# Mutating a minibinder against a Tox-PL-2 domain-containing protein

The target is a Tox-PL-2 domain-containing protein from Cyanophyceae.

Target sequence: MSQLSEEEIFQEIGKIIQRFDLYQCDACARAILQWLQANNIQGKILKLKTATRRDGYILSWRLERQDITNSITQTGVHYGVEVLGRVFDNLSVEGMTREDWLNDFDCPSHQFILTELDSL

Starting binder: MTYVEQFLAAIAGEKHEVIDDVLERALRELSPDDFERFLEELLARIKQEVRELEADGEAEQDDIALRKFMVRLVARILARARERRKAREAAQ

Predicted complex (target, then binder):
Amino acid sequence: MSQLSEEEIFQEIGKIIQRFDLYQCDACARAILQWLQANNIQGKILKLKTATRRDGYILSWRLERQDITNSITQTGVHYGVEVLGRVFDNLSVEGMTREDWLNDFDCPSHQFILTELDSL
Amino acid sequence: MTYVEQFLAAIAGEKHEVIDDVLERALRELSPDDFERFLEELLARIKQEVRELEADGEAEQDDIALRKFMVRLVARILARARERRKAREAAQ
């Protein structure tokens, strides 16, 4: 297989995501990035961090709609992988636009810092 | 302690695992109508705490921000509980 379609890439990422649970965002992001690199596909890590140390609680509205109100983190940090205009993380198998992904989260300060990384 | 009192104590202790546990137990153990009433009381109580902290003048901003966050969370859960009640009534 010399080349994958965009749809095939997103389907494979969704399969990877299914292996991870809540609180495994970093392991999930690593697995996605490893798979992308093995297939010569460009991707980047999106690191989302609460603006203050006391904001160790991040809520995901995707999960809240499913009656899951647990914080998605114990450290105030969440990771996703952006590839081909979509952001993927451990919280759902479908990708999102970056805007929708960023708007999915809340924390006590209501403020986040976004950093783009090449690797974890 | 009532579920409301447990939730408020968990906010004061800043224990997100306890907050999560209180909500999960309340959802599981209360009837849908009682759960909705619990959320209504909780929302009113947290809003009152925000007003008291804002009036204090010595309150820490992080304490206020945490409670404002809880208002946003509880308000969304309550809105969904009300939608579920309306759906049940429409099906009758």
């Amino acid at each position: 297989m010399s080349q994958l379609s965009e749809e095939e890439i997103f389907q494979e990422i969704g399969k990877i995501i299914q292996r991870f649970d809540l609180y495994q965002c970093d392991a999930c992001a690593r697995a996605i990035l490893q798979w992308l690199q093995a297939n010569n596909i460009q991707g980047k890590i999106l690191k989302l961090k609460t603006a203050t140390r006391r904001d160790g609680y991040i809520l995901s509205w995707r999960l809240e709609r499913q009656d899951i109100t647990n914080s998605i983190t114990q450290t105030g940090v969440h990771y996703g992988v952006e590839v081909l205009g979509r952001v993927f993380d451990n919280l759902s198998v479908e990708g999102m636009t970056r805007e929708d992904w960023l708007n999915d989260f809340d924390c006590p300060s209501h403020q986040f810092i976004l950093t783009e990384l090449d690797s974890l | 302690m009532t579920y409301v009192e447990q939730f408020l104590a968990a906010i004061a202790g800043e224990k997100h695992e306890v907050i999560d546990d209180v909500l999960e137990r309340a959802l599981r153990e209360l009837s849908p109508d009682d759960f909705e009433r619990f959320l209504e009381e909780l929302l009113a109580r947290i809003k009152q705490e925000v007003r008291e902290l804002e009036a204090d003048g010595e309150a820490e901003q992080d304490d206020i921000a945490l409670r404002k966050f809880m208002v946003r969370l509880v308000a969304r859960i309550l809105a969904r509980a009300r939608e579920r009640r309306k759906a049940r009534e429409a099906a009758q």

Every structure and binding outcome described here comes from computational prediction rather than measurement.

## Round 1: F69->M

Does F69->M improve recognition of the target? No, predicted recognition worsens. The binder's F69, on helix 4, rests against target Y57, L59, D106, C107 and P108. Flexible methionine may fill this largely nonpolar patch less well, but the variant has no reliable pose to confirm it. The starting design remains the current lead.

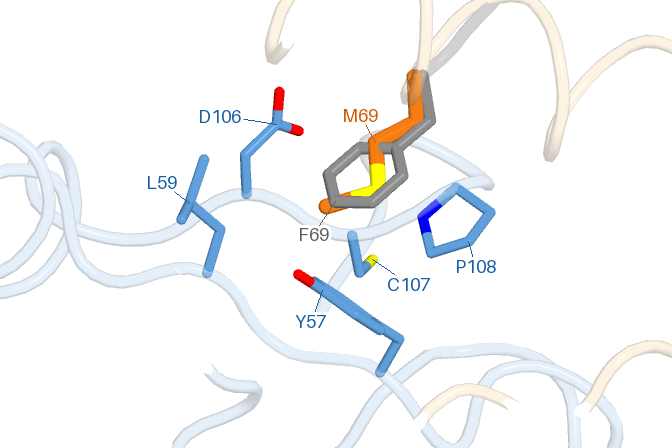
F69->M beside target Y57, L59 and D106 to P108, with the old side chain gray, the new one orange and target residues blue. Each close-up shows one of several predicted models, with close polar atoms joined by dashes; the text counts only contacts that most of the models share.

## Round 2: R76->H

Is R76->H likely to make the binder stickier? No, it is predicted to be less sticky, and is dropped. On helix 4, R76 lies against target W61 and forms a salt bridge with E64, despite the target's positive R65 nearby. The new contacts are uncertain, but shorter, mostly neutral histidine probably cannot keep that bridge.

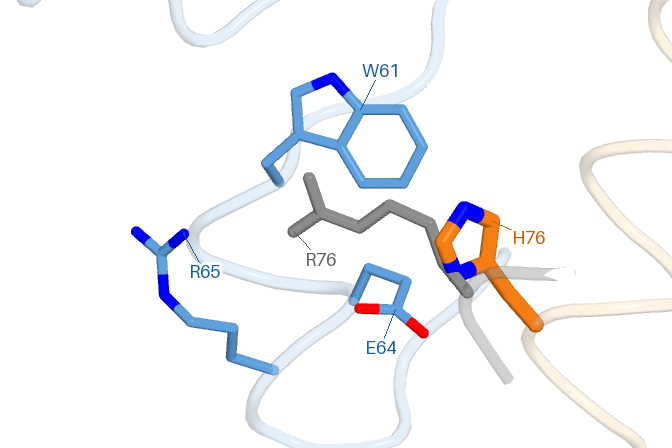
R76->H with target W61, E64 and R65.

## Round 3: F69->L/R84->H

How does F69->L/R84->H affect binding? Unfavourably: predicted binding suffers, so the lead stands. The pair replaces the ring on the target's Y57 patch and the helix 4 arginine that pairs with target D67. Losing that salt bridge may hurt, but the variant cannot be placed with confidence and either mutation could be responsible.

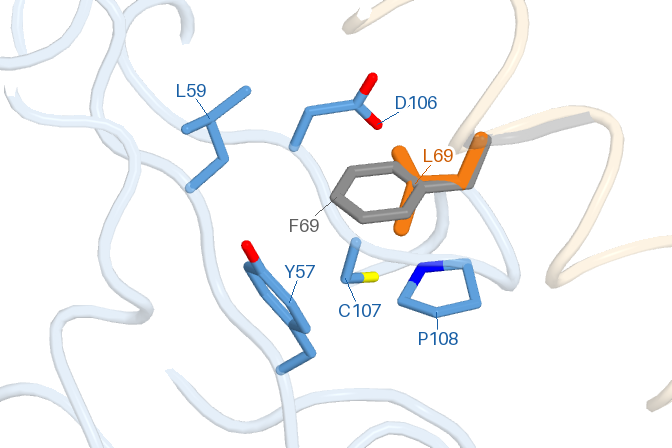
F69->L, overlaid on the earlier design's pose, with target Y57, L59 and D106 to P108.

## Round 4: L66->K

Does L66->K push affinity up or down? Down, by prediction, so leucine stays. L66, on helix 4, leans on target P108. No dependable pose emerges for lysine, whose charge is plausibly a poor match for the nonpolar proline ring.

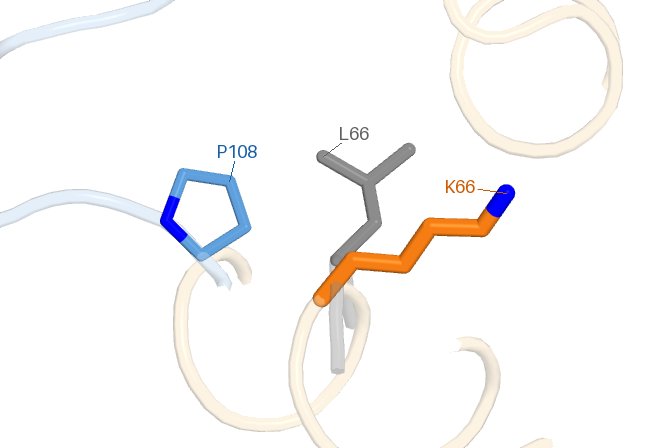
L66->K beside target P108.

## Round 5: E60->F

Does E60->F make this a better binder? No, it is predicted to be about the same, and is not kept. The binder's loop residue E60 gives up a salt bridge with target R54, and phenylalanine finds no lasting partner. Binder E14 gains packing against R54, which may offset the loss.

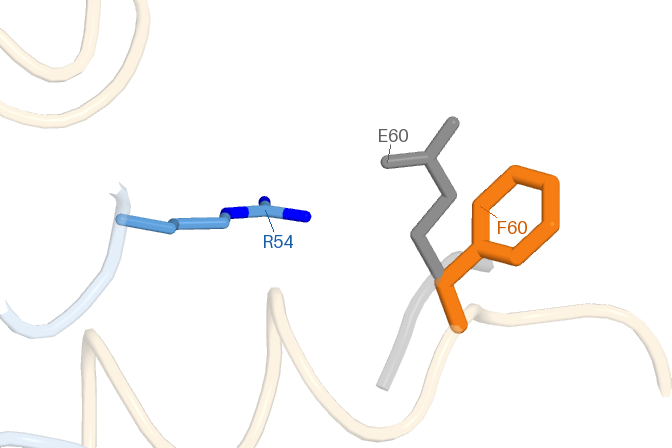
E60->F with target R54.

## Round 6: R76->Q/R80->Y

Does R76->Q/R80->Y improve recognition? No, predicted recognition worsens greatly, and the lead is unchanged. Both helix 4 arginines form salt bridges with target E64. R80 also pairs with target D67, touches R65 and hydrogen bonds to the E64 backbone. The variant's placement is unresolved, but neutral replacements presumably leave these acidic residues short of partners.

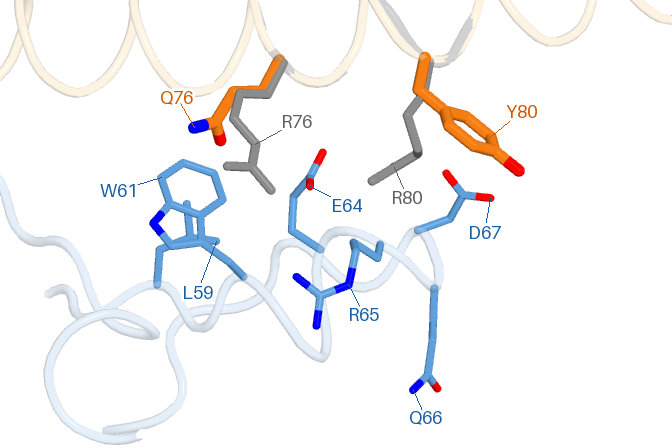
R76->Q/R80->Y, overlaid on the earlier design's pose, with target L59, W61 and E64 to D67.

## Round 7: D20->S/F69->V

Is D20->S/F69->V likely to make the binder stickier? No, it is expected to be less sticky, and is set aside. D20, on helix 2, hydrogen bonds to target Y57 and N70, while F69 covers the adjoining patch. Serine and valine may both lack the necessary reach, though there is no trustworthy pose and their effects cannot be separated.

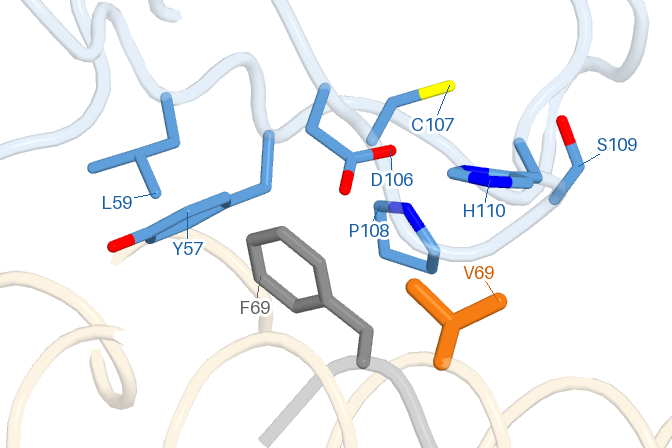
F69->V with target Y57, L59 and D106 to H110.

## Round 8: L23->F/F69->L

What effect does L23->F/F69->L have on binding? A favourable one: predicted binding improves, and this becomes the current lead. On helix 2, F23 packs against target T69, which leucine only grazed, and L69 keeps all of phenylalanine's partners. Binder A65 now meets target P108 and binder I77 meets target E64, although binder D63 loses its salt bridge with target R54.

F69->L also featured in round 3, so its companion mutation appears to matter. Neither round tests it alone.

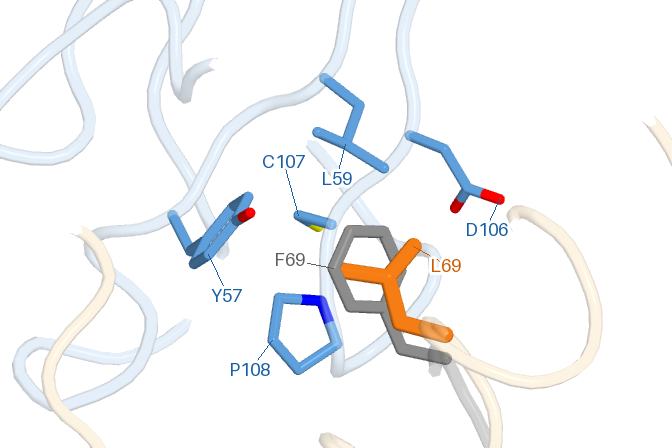
F69->L among target Y57, L59 and D106 to P108.

## Round 9: D20->Y

Would you expect D20->Y to move affinity up or down? Predicted affinity falls sharply, so aspartate stays. In the current lead, D20 sits against target N70. A bulky ring may not fit beside this target loop, although the prediction settles on no clear arrangement.

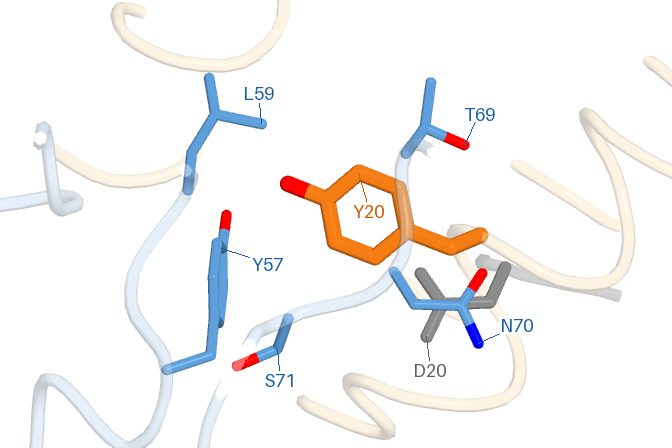
D20->Y with target Y57, L59, T69, N70 and S71.

## Round 10: F23->S

Does F23->S make this a better binder? Yes, by prediction, and it becomes the current lead. Small, polar serine only brushes target T69, where the ring had packed, and binder D62 loses its packing against target R54. These contacts do not explain the gain, but the result suggests that position 23 needs no large hydrophobic side chain.

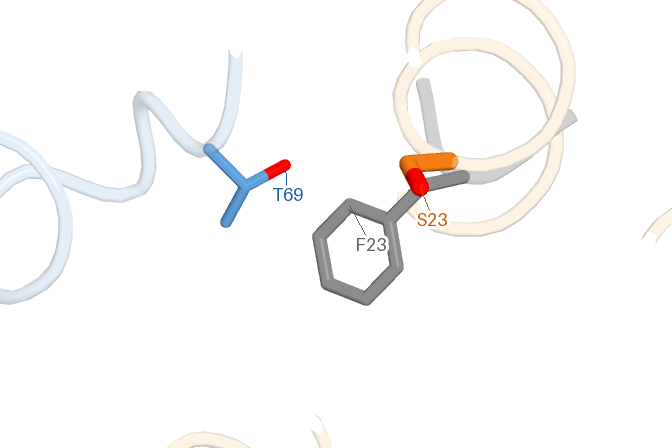
F23->S beside target T69.

## Round 11: A65->D

Does A65->D confer better recognition? Yes, predicted recognition improves, and the mutation is carried forward. On helix 4, aspartate rests on target P108 just as alanine did. Packing is lost between binder L27 and target D67, and between binder I77 and target E64. With no new interaction appearing, the cause of the improvement is unclear.

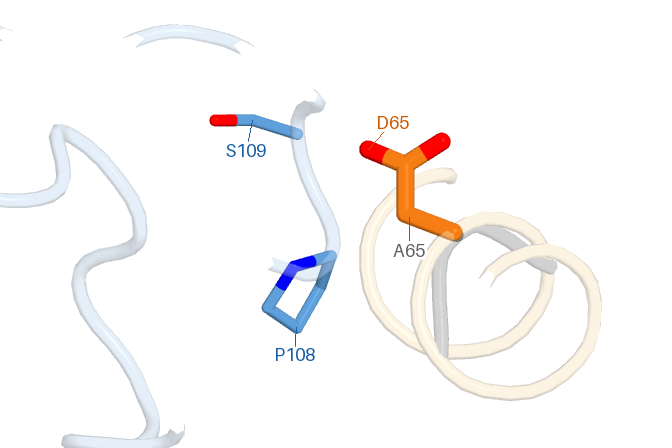
A65->D with target P108 and S109.

## Round 12: L66->F/R80->Y

Is L66->F/R80->Y likely to make the binder stickier? No, it is predicted to be far less sticky, and the lead holds. In that lead, L66 lies against target Y57, and R80 bridges target E64 and D67. The variant has no convincing docked position. R80->Y is shared with round 6, which casts suspicion on the lost charge, but extra bulk at 66 could also contribute.

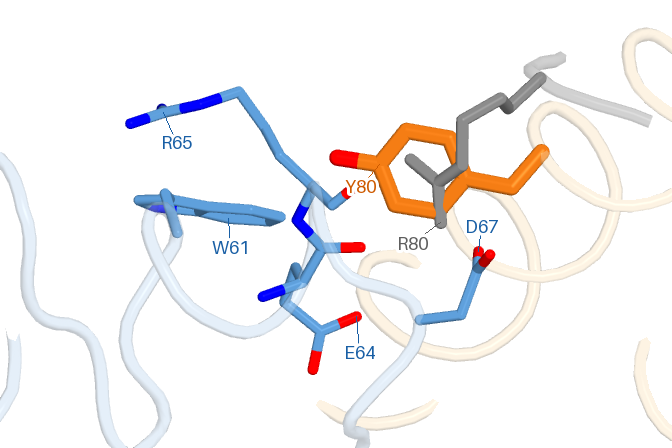
R80->Y with target W61, E64, R65 and D67.

## Round 13: E24->N/L27->R

How would you characterise the effect of E24->N/L27->R? Favourable: modelled binding improves, and both helix 2 mutations join the current lead. N24 keeps the hydrogen bond that glutamate made to target N70. Where L27 scarcely reached target D67, R27 packs against it and forms a salt bridge. That charge pairing is a plausible explanation, though neither mutation is tested alone.

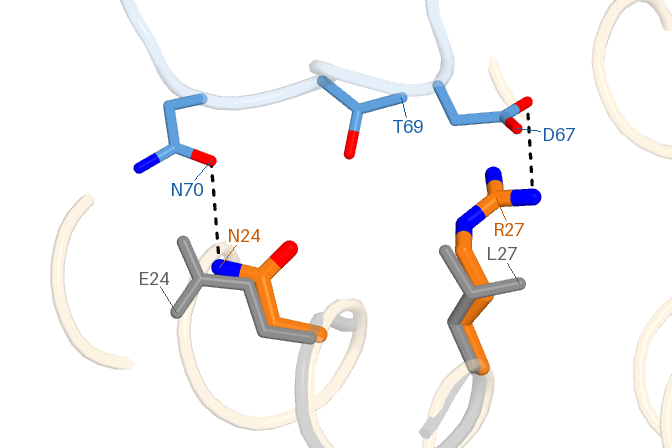
E24->N/L27->R with target D67, T69 and N70.

## Round 14: E14->H

Does E14->H push affinity up or down? Up, in the prediction, giving a new lead. This binder loop position trades a salt bridge with target R54 for packing against R54 and D55, plus a hydrogen bond to D55. Binder H16 also gains a hydrogen bond to D55 while losing touch with target S71, and binder D20 gains packing on target Y57. Histidine may suit the adjoining positive and negative residues better than glutamate, which D55 would repel.

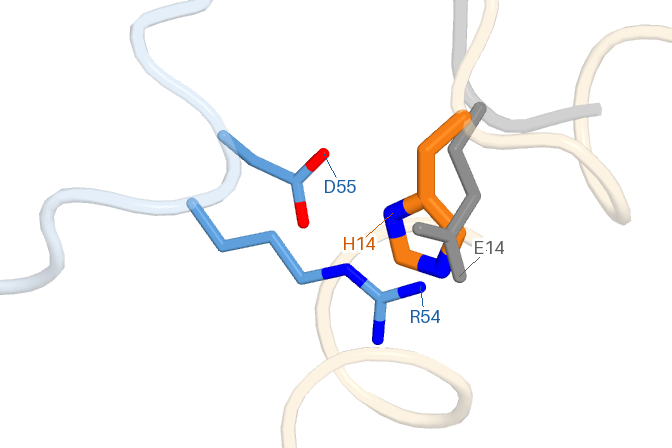
E14->H beside target R54 and D55.

## Round 15: L66->Y/I77->F

Does L66->Y/I77->F make this a better binder? No, the prediction is a far worse one, and both are discarded. On helix 4, L66 only skimmed target D55 and P108, whereas Y66 packs against Y57. F77 keeps isoleucine's contact with target T69 and adds E64.

Binder D20 and R80 gain hydrogen bonds, but both binder histidines, H14 and H16, lose theirs to target D55. The larger rings may shift the binder away from D55, so added contacts need not mean a better fit.

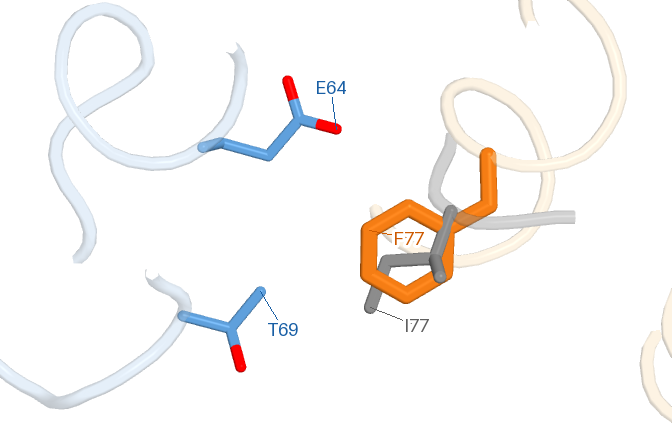
I77->F with target E64 and T69.

## Round 16: Q48->R/I77->V

Does Q48->R/I77->V improve recognition? No, predicted recognition is essentially unaffected, and the lead stays. Position 48, on helix 3, has no consistent target contact with either side chain. Valine at 77 reduces the packing on target T69 to a light touch on T69 and E64, suggesting that a small trim is tolerated.

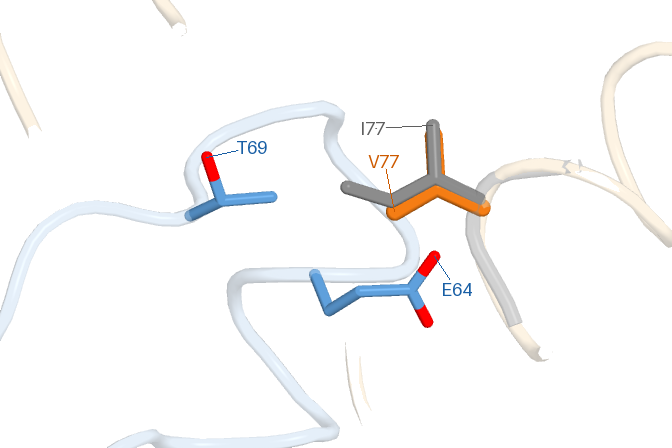
I77->V with target E64 and T69.

## Round 17: D20->K/R76->K

Is D20->K/R76->K likely to make the binder stickier? No, it is computed to be less sticky, and is not adopted. K20 still touches target N70 but lacks aspartate's hydrogen bonds to Y57 and the S71 backbone. K76 stays against target W61 yet loses the E64 salt bridge, despite keeping a positive charge. Binder N24, L69 and I77 also lose contacts with target N70, L59 and T69, respectively. Either mutation could underlie this loosening.

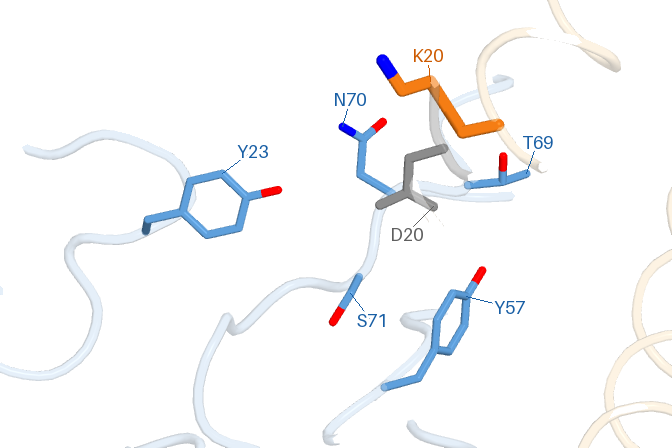
D20->K with target Y23, Y57, T69, N70 and S71.

## The final design and what the target wants

The best design is the lead from round 14, predicted to bind far better than the start. Relative to that start, it carries E14->H/L23->S/E24->N/L27->R/A65->D/F69->L.

Final binder: MTYVEQFLAAIAGHKHEVIDDVSNRARRELSPDDFERFLEELLARIKQEVRELEADGEAEQDDIDLRKLMVRLVARILARARERRKAREAAQ

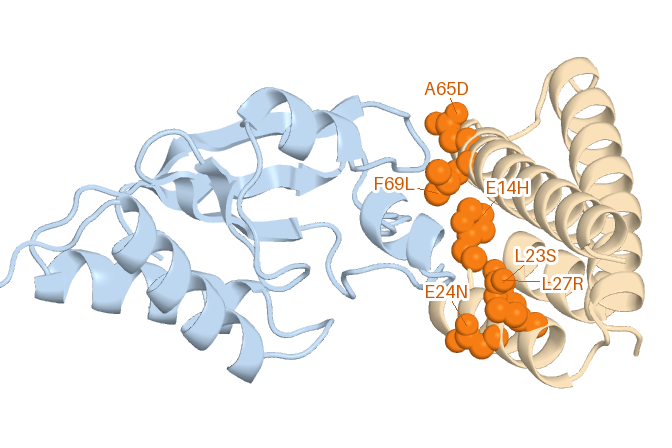
The final complex, with the target pale blue, the binder pale orange and side chains that differ from the start as orange spheres.

The predictions favour a nonpolar centre on helix 4, with binder L69, M70, L73 and I77 covering target Y57, L59, T69 and P108. Around it, they favour arginines facing the target's acidic residues: binder R72 at D106, R76 and R80 at E64, and R27 and R84 at D67.

Along helix 2 and the preceding loop, the preferred side chains make hydrogen bonds. Histidines at 14 and 16 meet target D55, aspartate at 20 meets Y57 and S71, and asparagine at 24 meets N70. Serine at 23 and aspartate at 65 are also favoured, for reasons the contacts leave open.

The predictions argue against methionine at 69, lysine at 66, histidine at 76 and especially tyrosine at 20. Aromatic rings at 66, 77 and 80 also look best avoided, although that evidence comes only from paired mutations.